User: What is the target, and where does the binder sit on it?

Advisor: The target is thioredoxin from Frankiaceae, a small protein that reduces disulfide bonds. The site is a largely nonpolar patch of loops and helices beside its active site. Every structure and outcome discussed here is computed, and none is measured.

User: The target sequence is: MRHADDETFAQIVLGSPVPVLVDFHADWCPPCRLMRPILGQIAAELAGRLRVVEVDVDASPKTALAYGVLAMPTMVVVRDGTRMATMVGARSRRRLLEDLAAYL

The starting design, a 90-residue minibinder, is: SRLEERFEAMKQALAEGLLPEEEAIFAKVEKYSPRNIEANKEVMEEIRAELERRAQAAKSEEEKLRIVLLAFKVQKLFYEITDEILKEQQ

Co-folded model of the target and the binder:
């Protein structure tokens, strides 16, 4: 998985040749930590079709603001520079893959 | 009461940073209990919903950023209190 911040987000996410799943997280957020292994599996399984990117909201508050993130975790699908979906709250691998299917 | 002292210190630090229009948010934060995780989750979700309404109504980027950062502080406090409650129960 890749990391982006307020300085690199445009290059890594908006410049991506494939859809991007952006995970907004914080170190103080236990559900965020539970999502990390799930996101790692998805990043591996969908390599070349989906990019998975982490954004730490404490380090990157401007990016969090730009996407209206008020709770962690929040995951956003970005495709061709456009926000396609927003998913608030932790969810199972199966549910996350179902939610992503329309954007692959 | 080390838990109670830490809890009060975290609330005081948050309160010192609040604007007058954020007083209602602090009143809700005061409802956080050192003993009841489920009640605290309900309070935290109520605060998040109110801050979402305020962010939607905000007219400037500066105001929106302030609301976002306050939402993070409220949620962080909830998780820190939850962790302390779970440690106390072990």
């Amino acid at each position: 998985m890749r990391h982006a911040d307020d300085e690199t987000f445009a290059q890594i996410v908006l410049g991506s040749p494939v859809p991007v799943l952006v995970d907004f997280h914080a170190d103080w957020c236990p559900p965020c930590r539970l999502m990390r292994p799930i996101l790692g599996q998805i990043a591996a399984e969908l390599a070349g079709r989906l990019r998975v990117v982490e954004v730490d909201v404490d380090a990157s508050p401007k990016t969090a603001l730009a996407y209206g993130v008020l709770a962690m975790p929040t995951m956003v699908v970005v495709r061709d520079g456009t926000r396609m979906a927003t998913m608030v709250g932790a969810r199972s691998r199966r549910r996350l893959l179902e939610d992503l299917a329309a954007y692959l | 009461s080390r838990l109670e002292e830490r809890f009060e210190a975290m609330k005081q630090a948050l309160a010192e940073g609040l604007l007058p229009e954020e007083e209602a948010i602090f009143a809700k934060v005061e409802k956080y209990s050192p003993r009841n995780i489920e009640a605290n989750k309900e309070v935290m979700e109520e605060i998040r919903a109110e801050l979402e309404r305020r962010a939607q109504a905000a007219k400037s980027e500066e105001e929106k950023l302030r609301i976002v950062l306050l939402a993070f502080k409220v949620q962080k406090l909830f998780y820190e209190i939850t962790d302390e409650i779970l440690k106390e129960q072990q």

How do they meet?

Advisor: The binder's fourth helix runs across the site, from target Pro61 and Leu65, past the Leu70 to Met72 loop, to Trp28 and Pro31. Its third helix also touches that loop. Each mutant is compared with the parent sequence, the best design so far, and its substitutions carry forward only if it improves on that design.

User: What does Y79I do?

Advisor: Binder Tyr79, on the fourth helix, lies against target Trp28, Cys29, Pro30 and Pro31. The substitution is predicted to diminish binding. Isoleucine no longer reaches Pro31, and binder Phe72 loses target Ala64. The smaller side chain probably covers this proline-rich surface less well than a ring.

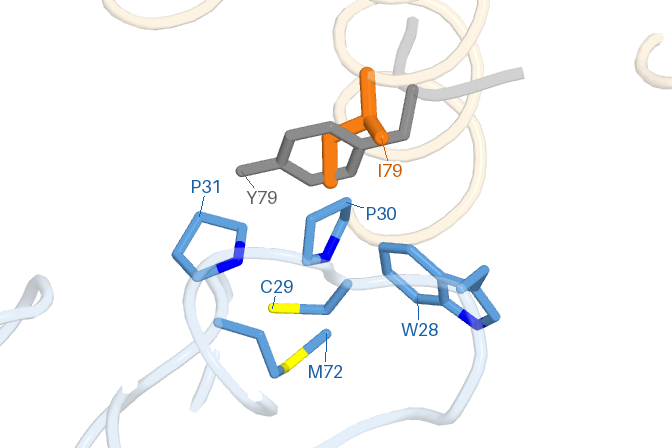
Y79I near target Trp28, Cys29, Pro30 and Pro31, with the old side chain gray, the new one orange and target residues blue. Only one of the repeated predictions is pictured each time, with dashes for its possible hydrogen bonds; a bond that most other predictions lack is treated as absent in the text.

User: And Q75Y?

Advisor: Binder Gln75, a turn earlier, touches target Trp28 and Ala71 and hydrogen-bonds to the Met72 backbone. Tyrosine here is expected to hurt. It keeps the packing but drops the bond, and binder Phe72 leaves target Leu70. Binder Tyr79 gains a bond to the same backbone, apparently too little compensation.

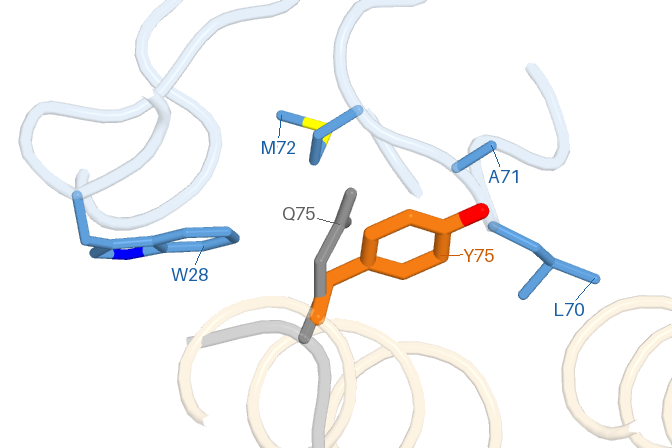
Q75Y beside target Trp28, Leu70, Ala71 and Met72.

User: How does L65W+V68I+Q75L fare?

Advisor: Along the fourth helix, binder Leu65 meets target Pro61 and Leu65, binder Val68 meets target Leu65 and Leu70, and binder Gln75 supplies the backbone bond. The calculation strongly disfavors this mutant. Tryptophan keeps the old partners, isoleucine adds target Gly68, and leucine touches target Met72 but cannot hydrogen-bond through its side chain. Binder Phe72 also loses target Leu70. These losses may matter, though no substitution is isolated.

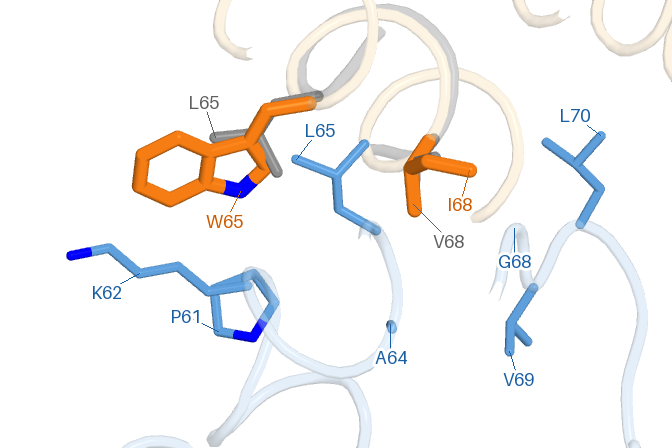
L65W and V68I near target Pro61, Leu65, Gly68 and Leu70.

User: What about V68L+F72M+Y79I?

Advisor: Binder Phe72 sits centrally between Val68 and Tyr79, contacting target Trp28, Val57, Ala64, Leu70 and Met72. The combination is predicted to be very damaging. No reliable bound arrangement emerges, so the new contacts are unknown. Removing two aromatic rings from the interface is a plausible cause.

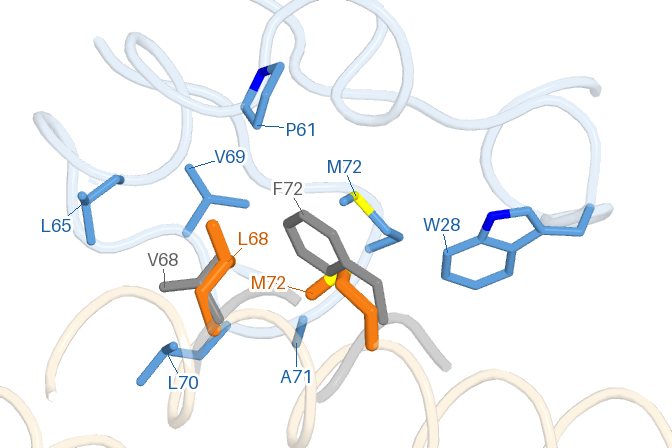
V68L and F72M with target Trp28, Leu65, Leu70 and Met72.

User: And L51Y+E52Y+K64I?

Advisor: On the binder's third helix, Leu51 grazes target Leu70 and Glu52 rests against it. Binder Lys64, on the fourth, touches target Leu65. This mutant is far inferior by the score. Its placement on the target is uncertain, leaving no contacts to explain the result.

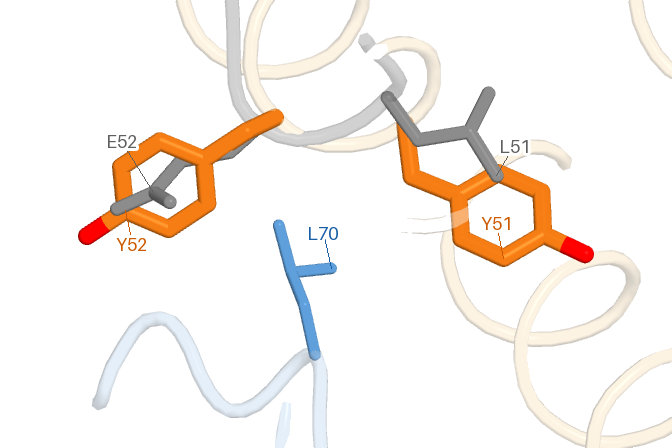
L51Y and E52Y beside target Leu70.

User: What does K64F do alone?

Advisor: Binder Lys64 has just one partner, target Leu65. Phenylalanine is predicted to diminish binding greatly. The binder again has no dependable position, so it is only an inference that this spot suits a flexible, polar side chain better than a bulky nonpolar one.

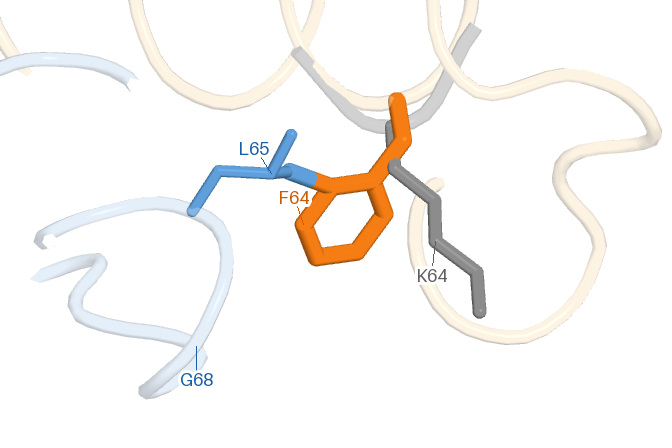
K64F with target Leu65 and Gly68.

User: How about F72I+Q75H+Y79N?

Advisor: All three original binder residues touch target Trp28, and Gln75 also bonds to the target backbone. Replacing them is expected to hurt badly. The complex cannot be modelled with confidence, perhaps because so much of the surface around Trp28 changes at once.

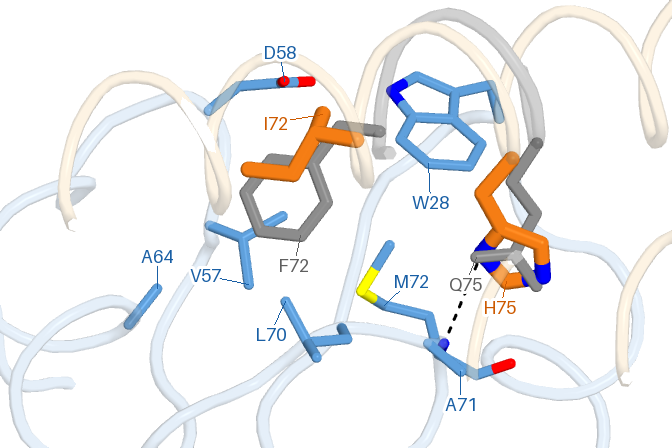
F72I and Q75H near target Trp28, Val57, Ala71 and Met72.

User: And K76F?

Advisor: Binder Lys76, on the fourth helix, leans on target Trp28. The substitution is disfavored by the calculation. Phenylalanine keeps that contact, and binder Gln75 gains a hydrogen bond to the target Leu70 backbone, but binder Phe72 stops touching Leu70. The new ring may shift the helix at the expense of central packing.

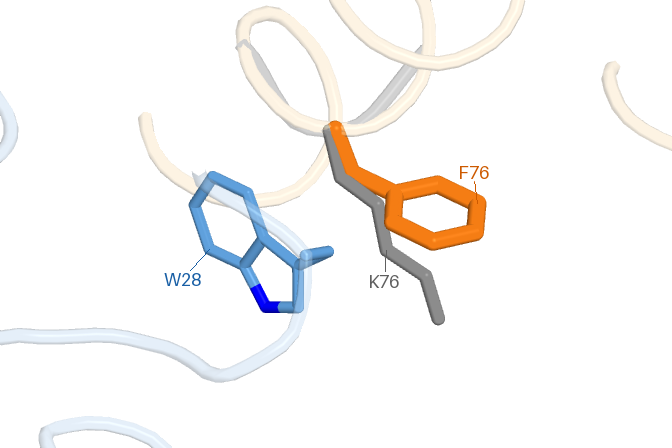
K76F beside target Trp28.

User: What happens with E52V+K64V+K76F?

Advisor: These charged binder residues touch target Leu70, Leu65 and Trp28, respectively. Making all three nonpolar is predicted to be severely damaging. There is no trustworthy bound model to show why, but added hydrophobicity alone does not seem to satisfy this patch.

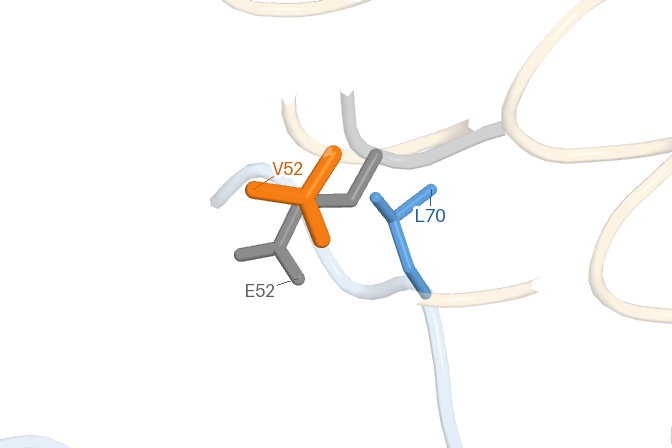
E52V with target Leu70.

User: And L51S+K64Q+F72A?

Advisor: Binder Leu51 skims target Leu70, binder Lys64 meets target Leu65, and binder Phe72 fills the center. By the score, the mutant is inferior. Serine now rests on Leu70 and glutamine keeps Leu65, but alanine reaches only target Trp28. Binder Leu69 and Gln75 pick up packing with target Pro61 and Met72, respectively, while binder Val68 loses target Leu70. The emptied center probably outweighs those gains.

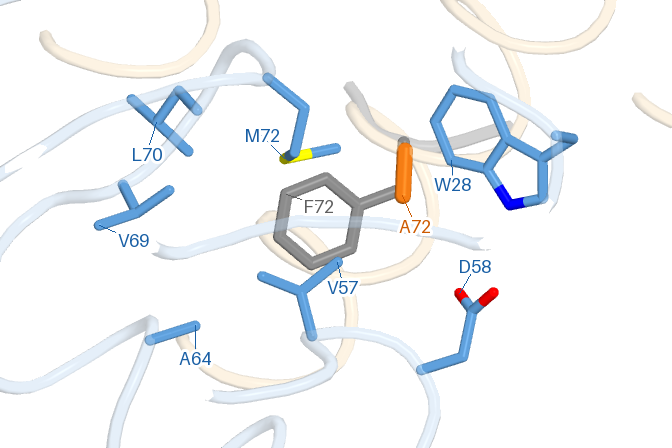
F72A amid target Trp28, Val57, Ala64, Leu70 and Met72.

User: What about L51Y+E52D+A71M?

Advisor: Binder Glu52, fourth-helix Ala71 and, faintly, Leu51 all touch target Leu70. This set is expected to hurt. Aspartate and methionine stay on Leu70, tyrosine finds no lasting partner, and binder Gln75 loses its backbone bond. Repacking around Leu70 may disturb that bond's geometry.

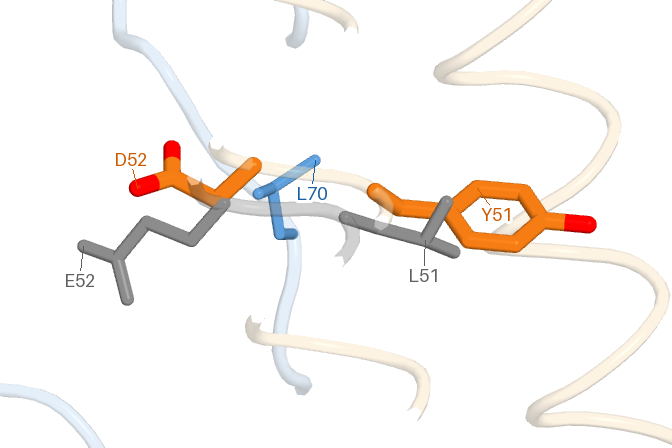
L51Y and E52D near target Leu70.

User: How does K64G+K76I+Y79M compare?

Advisor: The binder's two lysines touch target Leu65 and Trp28, and its tyrosine spans target Trp28 to Pro31. The mutant is predicted to diminish binding. Glycine hardly reaches Leu65, isoleucine keeps Trp28, and methionine holds only Pro31. Binder Leu65 gains target Lys62, while binder Phe72 loses target Ala64. Reduced coverage at position 79 could contribute, as with Y79I.

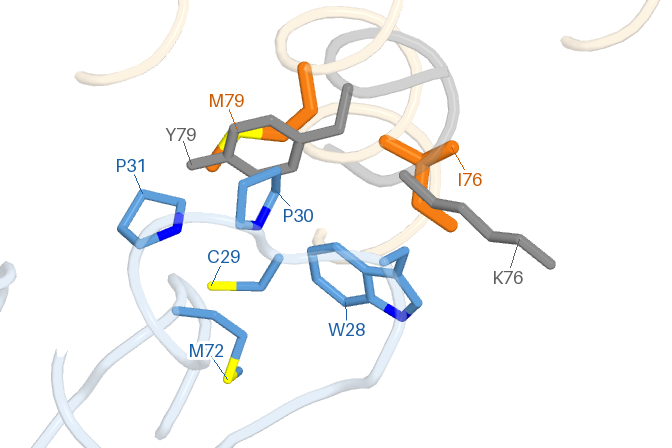
K76I and Y79M with target Trp28, Cys29, Pro30 and Pro31.

User: What does V68M do?

Advisor: Binder Val68 sits against target Leu65 and Leu70. Methionine is predicted to boost binding greatly, and this mutant becomes the parent sequence. Met68 keeps both partners and extends to target Pro61 and Ala64, which binder Leu65 and Phe72 respectively give up. Its longer, unbranched chain probably fills nonpolar space beyond valine's reach. Isoleucine and leucine appear here only in combinations, so their own effects are unknown.

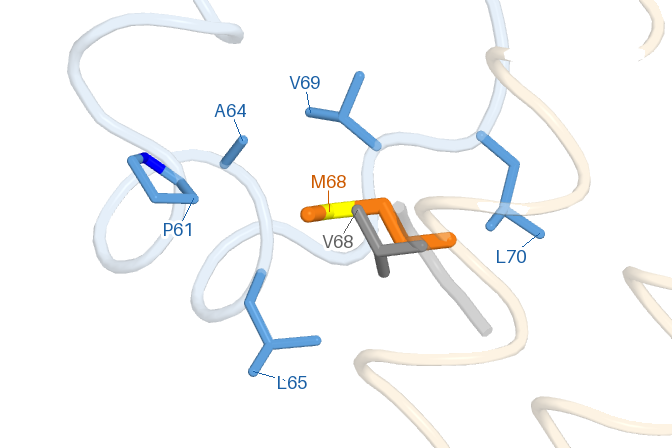
V68M among target Pro61, Ala64, Leu65, Val69 and Leu70.

User: And E45Q+F72W+E80Q?

Advisor: Binder Glu45 and Glu80, on the third and fourth helices, make no consistent target contact. Binder Phe72 now touches target Trp28, Val57, Val69, Leu70 and Met72. The calculation favors this mutant, so all three substitutions join V68M in the parent sequence. Trp72 packs against target Trp28, Val57, Ala64, Leu70 and Met72 and hydrogen-bonds to the Val69 backbone, while binder Met68 trades target Pro61 for Val69. Tryptophan's larger ring and NH donor offer a likely explanation, though its effect is not separated from the removal of two negative charges.

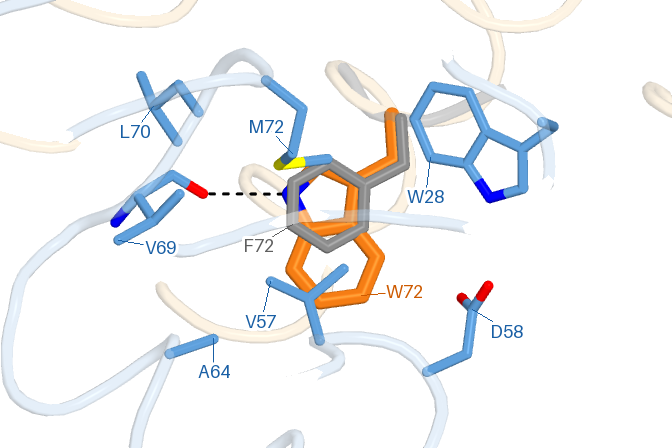
F72W amid target Trp28, Val57, Ala64, Val69, Leu70 and Met72.

User: What about I37L+D83E+E88A?

Advisor: Binder Ile37 is on the third helix and Asp83 and Glu88 are on the fourth, none in regular contact with the target. The mutant is inferior to the new parent sequence by the score. The replacements find no stable partners either, so contacts do not explain this.

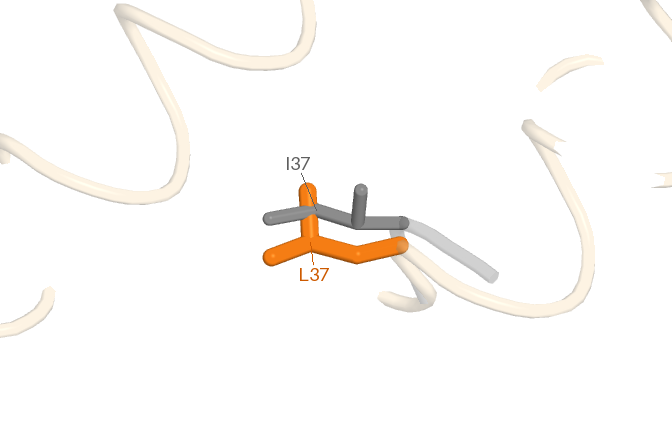
I37L, with no target residue close enough to draw.

User: And D83E by itself?

Advisor: Binder Asp83 has no persistent target partner. Glutamate is predicted to be tolerated, with essentially no change, and is not carried forward. The longer side chain forms a salt bridge with target Arg33. Water competes for such charges, which may explain why the bridge adds so little.

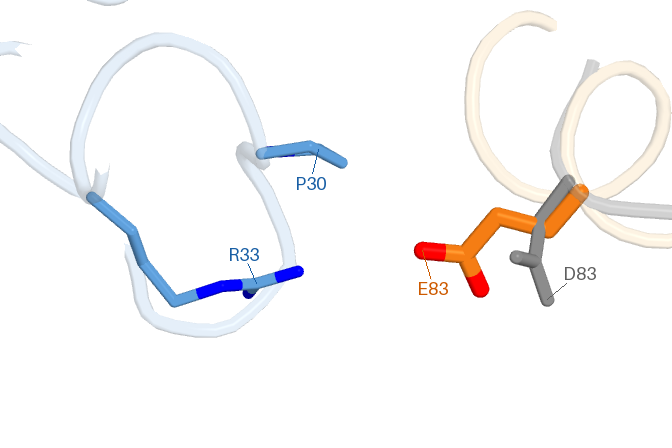
D83E near target Pro30 and Arg33.

User: How does Y32F+S33T+Q75E fare?

Advisor: Binder Tyr32 and Ser33 lie in a loop without sustained target contact, while binder Gln75 touches target Trp28 and Ala71 and bonds to the Met72 backbone. The combination is predicted to be damaging. The loop stays unengaged and glutamate keeps glutamine's contacts, but binder Trp72 loses target Leu70, and binder Tyr79 loses a bond to the target Met72 backbone that it makes in the parent sequence. A partly buried charge may be responsible, although the loop substitutions could contribute.

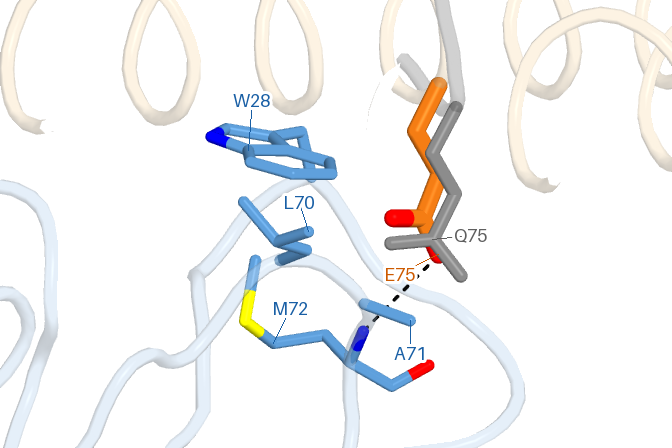
Q75E beside target Trp28, Leu70, Ala71 and Met72.

User: What does R48Q do?

Advisor: Binder Arg48, on the third helix, rests on target Ala71. The mutant is about level by the score, and the parent sequence stays. Glutamine only brushes target Leu70 and Ala71, suggesting that the arginine contact contributes little.

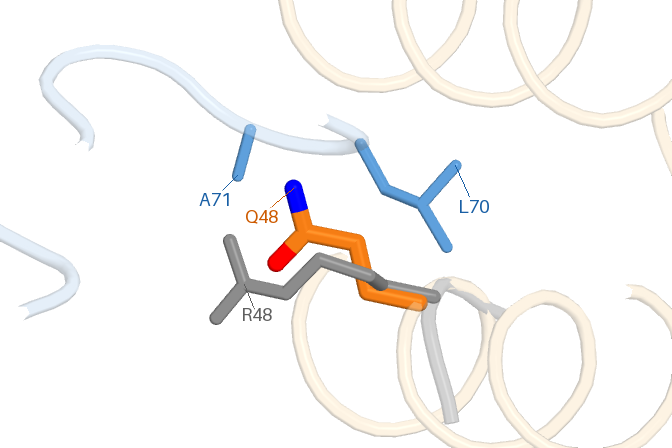
R48Q with target Leu70 and Ala71.

User: Which design is best overall?

Advisor: It is V68M+E45Q+F72W+E80Q, which is far superior to the starting design by the score and has a confidently predicted interface. Its sequence is: SRLEERFEAMKQALAEGLLPEEEAIFAKVEKYSPRNIEANKEVMQEIRAELERRAQAAKSEEEKLRIMLLAWKVQKLFYQITDEILKEQQ

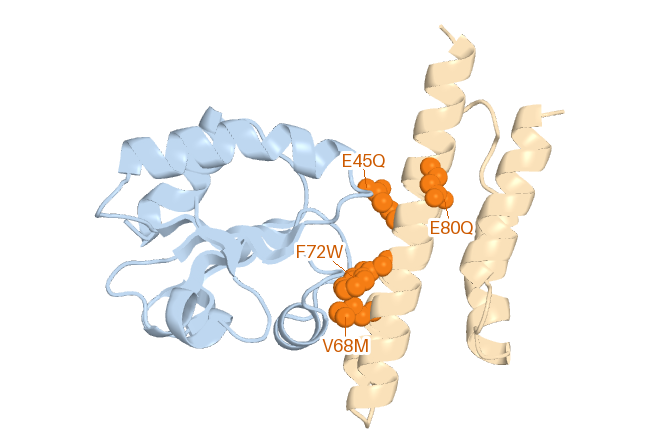
The whole final complex, with the target pale blue, the binder pale orange and side chains that differ from the start as orange spheres.

User: What does this target want from a binder?

Advisor: The predictions favor an interface carried by binder positions 68, 72, 75 and 79, along one face of the fourth helix. The clearest gain is a long, flexible, nonpolar methionine at 68, fitting against target Ala64, Leu65, Val69 and Leu70. At 72 they favor a large aromatic, with tryptophan also bonding to the target backbone, though its benefit appears only in a combination. Neutral glutamine at 75 and tyrosine at 79 pair packing on target Trp28 with hydrogen bonds to the target Met72 backbone, and the tyrosine also covers the target's Pro30 and Pro31.

They disfavor mutants that shrink the binder's rings at 72 or 79, replace its Gln75, or put phenylalanine in place of its Lys64 or Lys76. An added salt bridge at the edge makes little predicted difference. Overall, they favor nonpolar side chains that fit the center and neutral polar groups that meet the target backbone, with the flanking lysines left in place.